Side-chain edits in a minibinder against an isoleucine patch superfamily protein

The target was an Actinomycetes protein of the isoleucine patch superfamily, annotated as a carbonic anhydrase or acetyltransferase. The sequence used may be one domain of it.

Target sequence: MPLFSFEGASPQVHPDAWIAPTATLIGDVTVEKGASVWYGAVIRADFGPIVIREGANVQDNSVIHSGGGTPTEVGKNVTVGHQCLVHDCTVGEQALIGNGSTVLDKSVIGPRSLVAAGATVTPGTEVPAETIAMGSPAKKFVPLTDSARLWVEHNAGIYQDLARRHRDGSEPV

The binding site consisted of a helical stretch near the target's C-terminus, together with neighbouring strands and loops. The binder was a 70-residue minibinder.

Starting design: RPLTPAEREVDRLFRELLRIVERFKREGGEYTREFTEELFRVAREFQAAGKNVPDYFEEKDPGEAVLAPL

Predicted starting complex, target first:
Amino acid sequence: MPLFSFEGASPQVHPDAWIAPTATLIGDVTVEKGASVWYGAVIRADFGPIVIREGANVQDNSVIHSGGGTPTEVGKNVTVGHQCLVHDCTVGEQALIGNGSTVLDKSVIGPRSLVAAGATVTPGTEVPAETIAMGSPAKKFVPLTDSARLWVEHNAGIYQDLARRHRDGSEPV
Amino acid sequence: RPLTPAEREVDRLFRELLRIVERFKREGGEYTREFTEELFRVAREFQAAGKNVPDYFEEKDPGEAVLAPL
Repeated sequence: MPLFSFEGASPQVHPDAWIAPTATLIGDVTVEKGASVWYGAVIRADFGPIVIREGANVQDNSVIHSGGGTPTEVGKNVTVGHQCLVHDCTVGEQALIGNGSTVLDKSVIGPRSLVAAGATVTPGTEVPAETIAMGSPAKKFVPLTDSARLWVEHNAGIYQDLARRHRDGSEPV
Repeated sequence: RPLTPAEREVDRLFRELLRIVERFKREGGEYTREFTEELFRVAREFQAAGKNVPDYFEEKDPGEAVLAPL
């Protein structure tokens, strides 16, 4: 029961999505087919909507919030790594938000781009398609490397399979 | 310029990652436990080998961004 209504809005979770038992979803949150929300993640939509698009994964202890300035969108087959903050921004299809990174208000992460682990994407930043953004604040942008492209292309599928394994093979003890 | 033995090991492991993905495509493109475990095993070895050649590895995996989701 990790789903909570807020002021008449309730999370809408597709039956083929998976929500970990310790994740918390509050308010106007949509989780589309094949998406997953992992242990300890918090998705809170109390000032504006949040959409987790098809096949995306929001990993352990990440926070997604919509503060009312911009709806927060996590695009199709996006990976939001462990312990991230995604706030009032748009994450393009197949992008990968590296562990411990922060993506802030009115920023746009281009499709198939990668935010390096620990980076801070400050408000209003536009990361182009197929780009690695690095730093805190993120000011170094380079084209995807061959190794980065491998993970951008495959990580969502790996996590879609892993979510099925957790849904079917994890029990409280 | 010729690569050092440690740099060659990083390259070997990356080529192994590419071969695993090529086999995945050839075998129907299903994300299985076997594919995932093999890929993650080689990815961890790739990262570990990279610690021996940090400047070279940074060129291959800037900011450790590729392996962060693992």

In the starting model, the binder's first two helices and the loop between them lay along the target's helical stretch, from Asp146 past Trp151, His154 and Ile158 to Arg165. The binder's C-terminal loop reached toward target Leu96, Asn99, Leu114 and Met134. All structures and binding effects described here, however plausible, were computed rather than measured. Each round edited the best design so far, called the baseline, and was compared with it.

Round 1. A65L/P69K was predicted to impair binding. In the binder's C-terminal loop, Ala65 had rested against target Leu114, and Pro69 against target Leu96. The variant could not be placed reliably on the target, so its contacts were unknown. Leucine may have crowded a small space, or lysine may have been a flexible, charged substitute for a rigid nonpolar contact. The two effects could not be separated, and neither edit was kept.

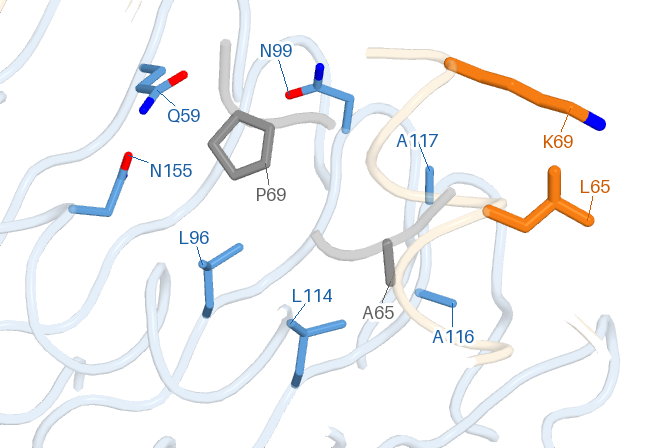
A65L/P69K laid onto the baseline pose near target Leu96, Asn99 and Leu114, with old side chains in gray, new ones in orange and target residues in blue. Each close-up shows one of several predicted models, with close polar atoms joined by dashes; only those that persist from model to model count as bonds in the text.

Round 2. With P62A, predicted binding was essentially unchanged. Binder Pro62, in the same loop, had sat against target Met134 and Thr145, whereas alanine only grazed Ile132 and Thr145. Binder Phe40 also lost its contact with target Trp151. The contacts did not explain why this thinner packing cost so little. The baseline kept its proline.

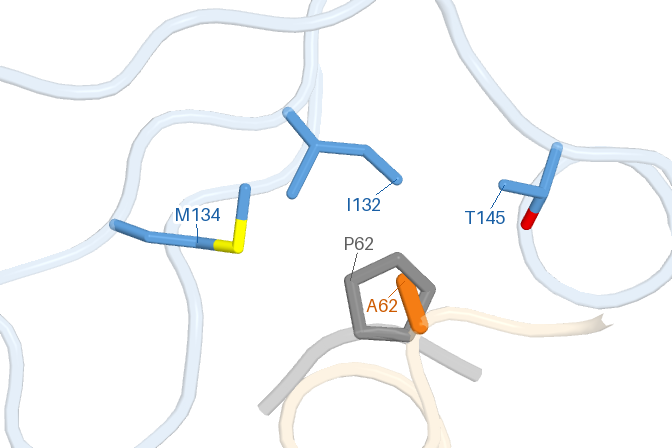
P62A beside target Ile132, Met134 and Thr145.

Round 3. K60M was computed to be roughly neutral. Lys60, in the binder's third helix, had made a backbone hydrogen bond with target Ser147. In the variant, the binder shifted and methionine lay against target Ile132 instead. A polar interaction may simply have been traded for a nonpolar one of similar worth. The edit was not carried forward.

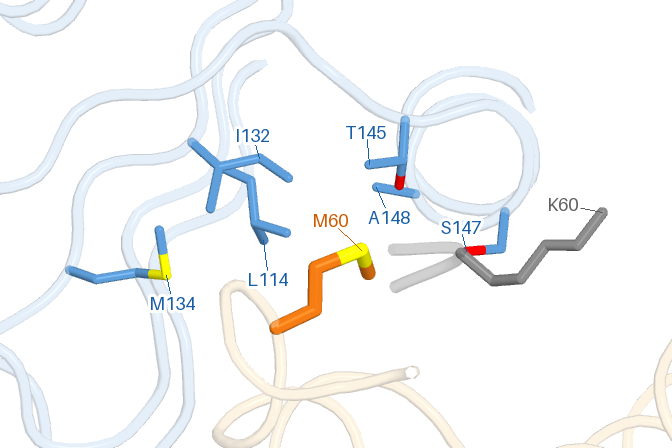
K60M with the old binder laid onto the new pose, near target Ile132, Met134 and Ser147.

Round 4. E59P was computed to be probably unfavorable. Binder Glu59 had no consistent contact with the target, and the proline variant's placement was uncertain. Proline lacks the backbone NH needed for helical hydrogen bonding, so it may have distorted the third helix and the loop that follows. Glu59 stayed.

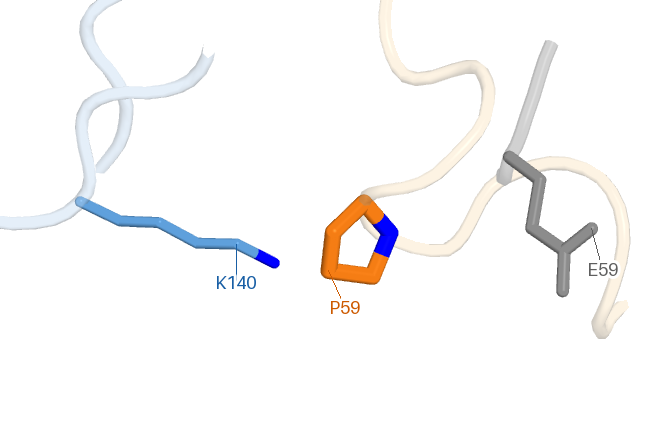
E59P laid onto the baseline pose, with target Lys140.

Round 5. T32Y reduced predicted binding. Thr32, in the loop just before the binder's second helix, had only brushed target Asp161, and the tyrosine variant gave no dependable model of the complex. Threonine often caps the start of a helix, so a lost structural role was one possible cause and the bulk of the ring another. The edit was dropped.

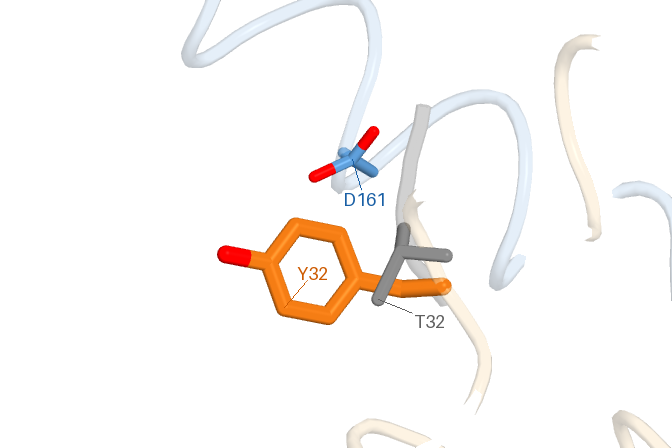
T32Y laid onto the baseline pose, with target Asp161.

Round 6. R33P was predicted to improve binding greatly. Arg33, at the start of the binder's second helix, had pressed against target Arg165, putting like charges close together. Proline kept that contact without the charge, and binder Phe35 gained a contact with target Ile158. Relief of repulsion was the likely explanation. Proline is also well tolerated in a helix's first turn, where its missing NH matters little. This variant became the baseline.

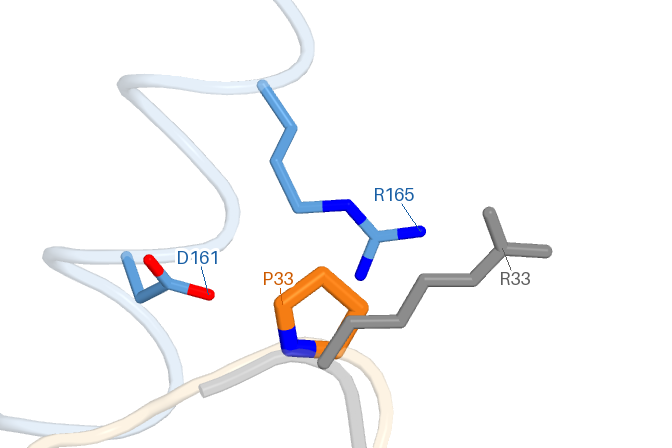
R33P beside target Asp161 and Arg165.

Round 7. Y31Q/P33W was computed to be strongly unfavorable. Binder loop residue Tyr31 had hydrogen-bonded to target His154 while lying across His154, Gly157, Ile158 and Asp161, and binder Pro33 had met target Arg165. No trustworthy arrangement emerged for the variant. Glutamine can form hydrogen bonds but lacks tyrosine's broad ring, and tryptophan, though uncharged, may have been too bulky at position 33. Either edit could have been responsible, and both were discarded.

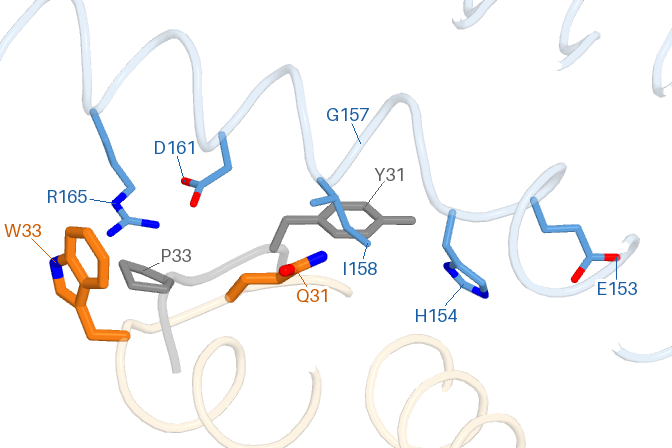
Y31Q/P33W laid onto the baseline pose, near target His154, Gly157, Ile158, Asp161 and Arg165.

Round 8. Predicted binding was sharply reduced by T36I/A68T. Thr36, in the binder's second helix, had contacted target Ile158, and binder loop residue Ala68 had made a backbone hydrogen bond with target Asn99. The variant's position on the target was unresolved. Both edits added bulk, so crowding was plausible, and a branched threonine might also have altered the loop's backbone. Neither could be blamed alone, and the baseline stood.

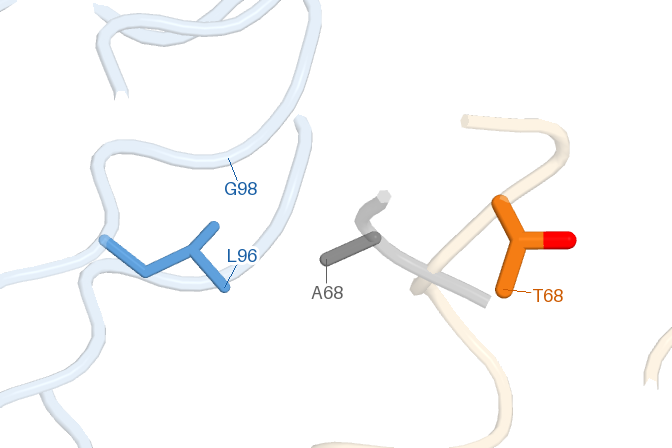
A68T laid onto the baseline pose, with target Leu96 and Gly98.

Round 9. F24V was predicted to impair binding. Phe24, in the binder's first helix, had leaned on target His154, while valine made no lasting contact with the target. The shorter side chain apparently could not span the distance that the aromatic ring had covered. Phe24 was retained.

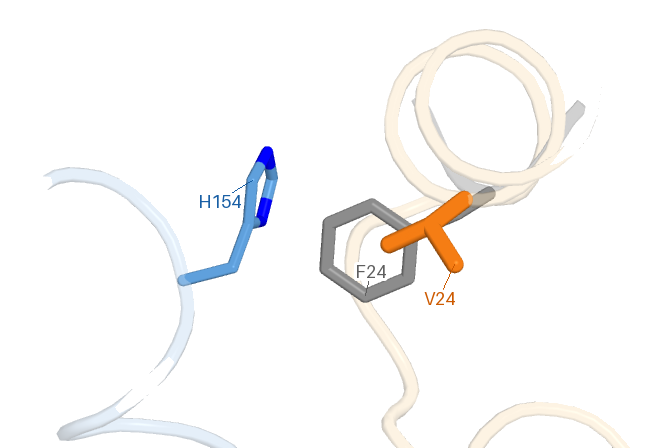
F24V beside target His154.

Round 10. With L17Q, predicted binding was improved. Leu17, also in the binder's first helix, had skimmed target Leu150, and glutamine lightly touched both Leu150 and Trp151. Such faint contacts did not account for the gain, although a polar amide might suit a partly exposed position better than leucine. L17Q joined R33P in the baseline.

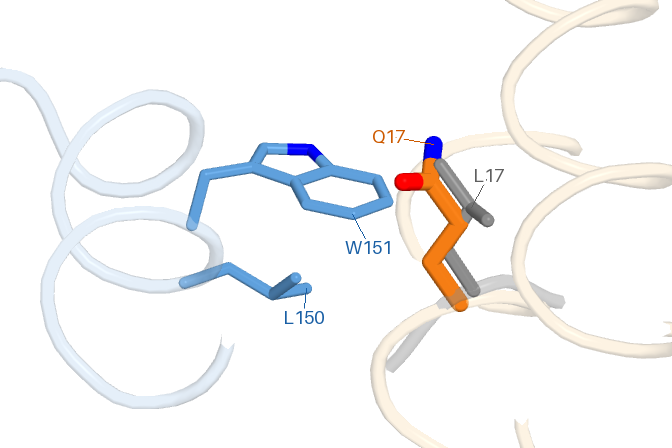
L17Q beside target Leu150 and Trp151.

Round 11. L67Q left predicted binding about the same. In the binder's C-terminal loop, Leu67 had made only glancing contact with target Asn99. Glutamine settled against target Ala117, and binder Ala68 picked up target Trp151. The added contacts may have been offset by the cost of taking an amide out of water. The edit was not adopted.

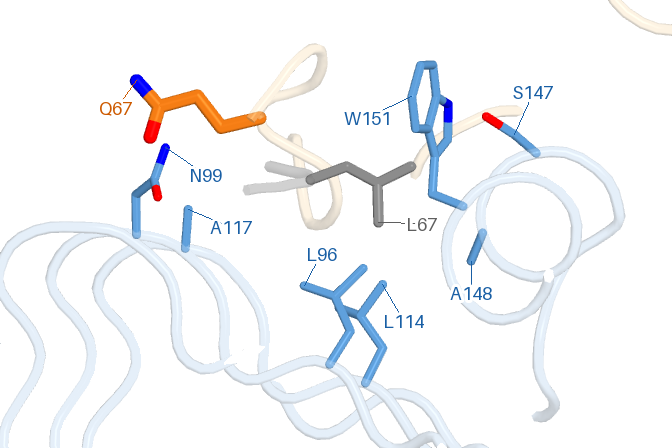
L67Q among target residues including Asn99, Ala117 and Trp151.

Round 12. V21A was computed to be unfavorable. In this baseline, Val21 on the binder's first helix fitted against target Leu150 and His154, and alanine scarcely reached either. As at position 24, shortening a nonpolar side chain seemed to remove useful packing against the target helix. Valine remained.

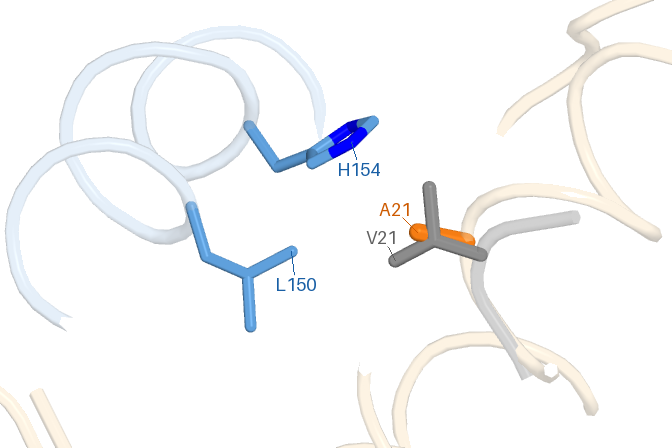
V21A beside target Leu150 and His154.

Round 13. L39M reduced predicted binding. Leu39, in the binder's second helix, had engaged both Leu150 and Trp151 of the target, and methionine held only Trp151. Elsewhere, binder Gln17 gained a hydrogen bond to target Trp151 and binder Leu18 reached target Leu150, but these evidently did not compensate. Branched leucine probably filled this spot better than the more flexible methionine, and it stayed in the baseline.

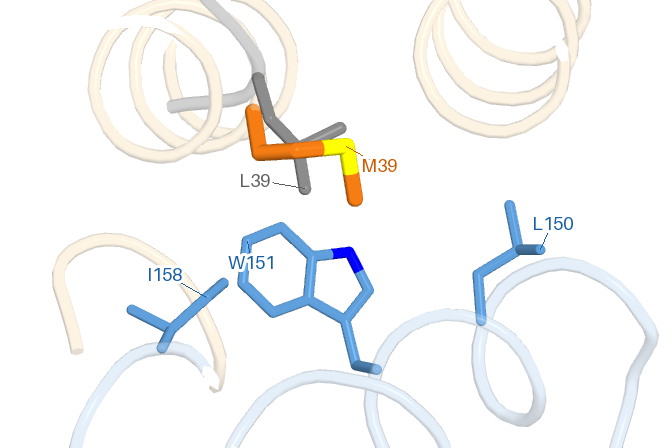
L39M beside target Leu150, Trp151 and Ile158.

Round 14. D61Y/E64M was predicted to improve binding. Neither Asp61 nor Glu64, both in the binder's C-terminal loop, had held a stable contact with the target. Afterward, Tyr61 lay against target Ser147, and Met64 covered target Ser147 and Ala148. Larger, uncharged side chains presumably buried these small residues better than the acids had, and removing negative charge near target Asp146 may also have helped. The gain belonged to the pair, and both edits entered the baseline.

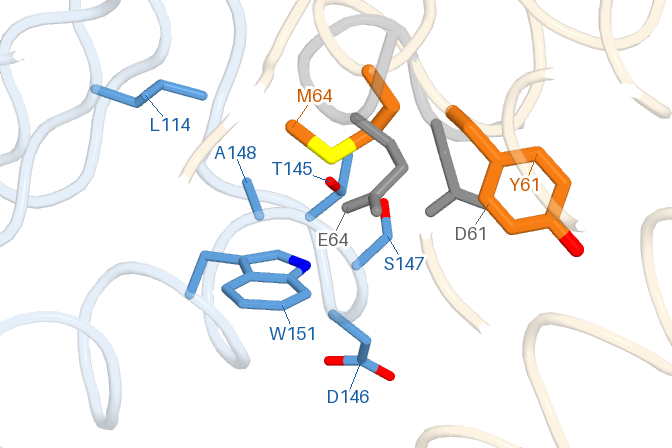
D61Y/E64M among target residues including Asp146, Ser147, Ala148 and Trp151.

Round 15. M64A was computed to be highly unfavorable. Where binder Met64 had covered target Ser147 and Ala148, alanine just grazed Ser147. Binder Tyr61 also lost its contact with that serine, while binder Val66 gained one with target Ala116. This single edit suggested that methionine both packed directly and helped position Tyr61, though it left the tyrosine's own contribution unknown. Met64 was kept.

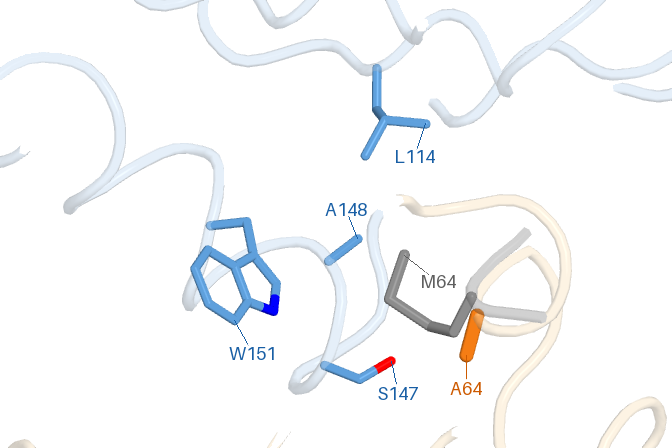
M64A beside target Leu114, Ser147, Ala148 and Trp151.

Round 16. After L70N, predicted binding was effectively unchanged. The binder's last residue, Leu70, had a backbone hydrogen bond with target His82 in this baseline, and asparagine made one with target Tyr159 instead. An exchange of similar bonds at a presumably mobile chain end may explain why the side chain mattered little. The baseline was left as it was.

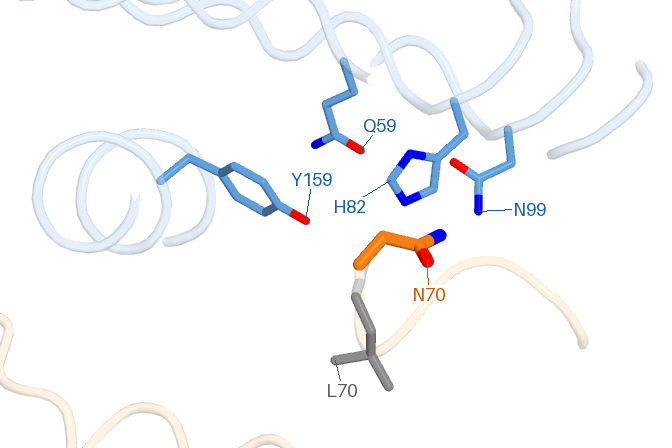
L70N beside target Gln59, His82, Asn99 and Tyr159.

The best design overall was the one from round 14, carrying L17Q/R33P/D61Y/E64M. Its predicted binding was greatly improved over the start, and its interface was modelled with confidence.

Final design: RPLTPAEREVDRLFREQLRIVERFKREGGEYTPEFTEELFRVAREFQAAGKNVPDYFEEKYPGMAVLAPL

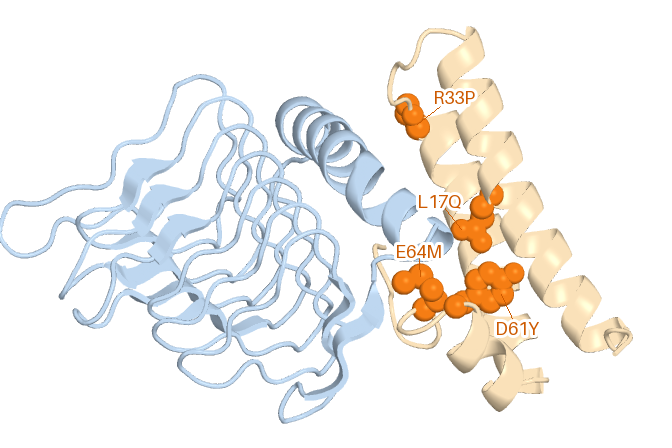
The whole final complex, with the target in pale blue, the binder in pale orange and the side chains of L17Q/R33P/D61Y/E64M as orange spheres.

Taken together, the predictions favored a binder that covered the target's helical stretch with well-fitted, mostly nonpolar side chains. Around target Leu150, Trp151 and His154, that meant valine over alanine at binder position 21, an aromatic ring over valine at 24, and leucine over methionine at 39. Binder Tyr31 supplied a ring and a hydrogen bond at target His154, although it was never edited alone. Binder Phe14, Phe35, Thr36, Phe40 and Ala43 completed this face without being tested individually.

At the ends of that stretch, the predictions favored compact, uncharged proline at binder position 33, opposite target Arg165, and a long nonpolar methionine at 64, accompanied by Tyr61, over target Ser147 and Ala148. Glutamine was preferred to leucine at the peripheral binder position 17, while the edits tried at 60, 62, 67 and 70 made little difference. The predictions argued against a positive charge facing target Arg165, against shortening binder residues 21, 24 or 64, against tyrosine at 32, and probably against proline at 59. The paired edits that enlarged binder positions 65 and 69, or 36 and 68, were disfavored too, so added bulk was no general route to better predicted binding.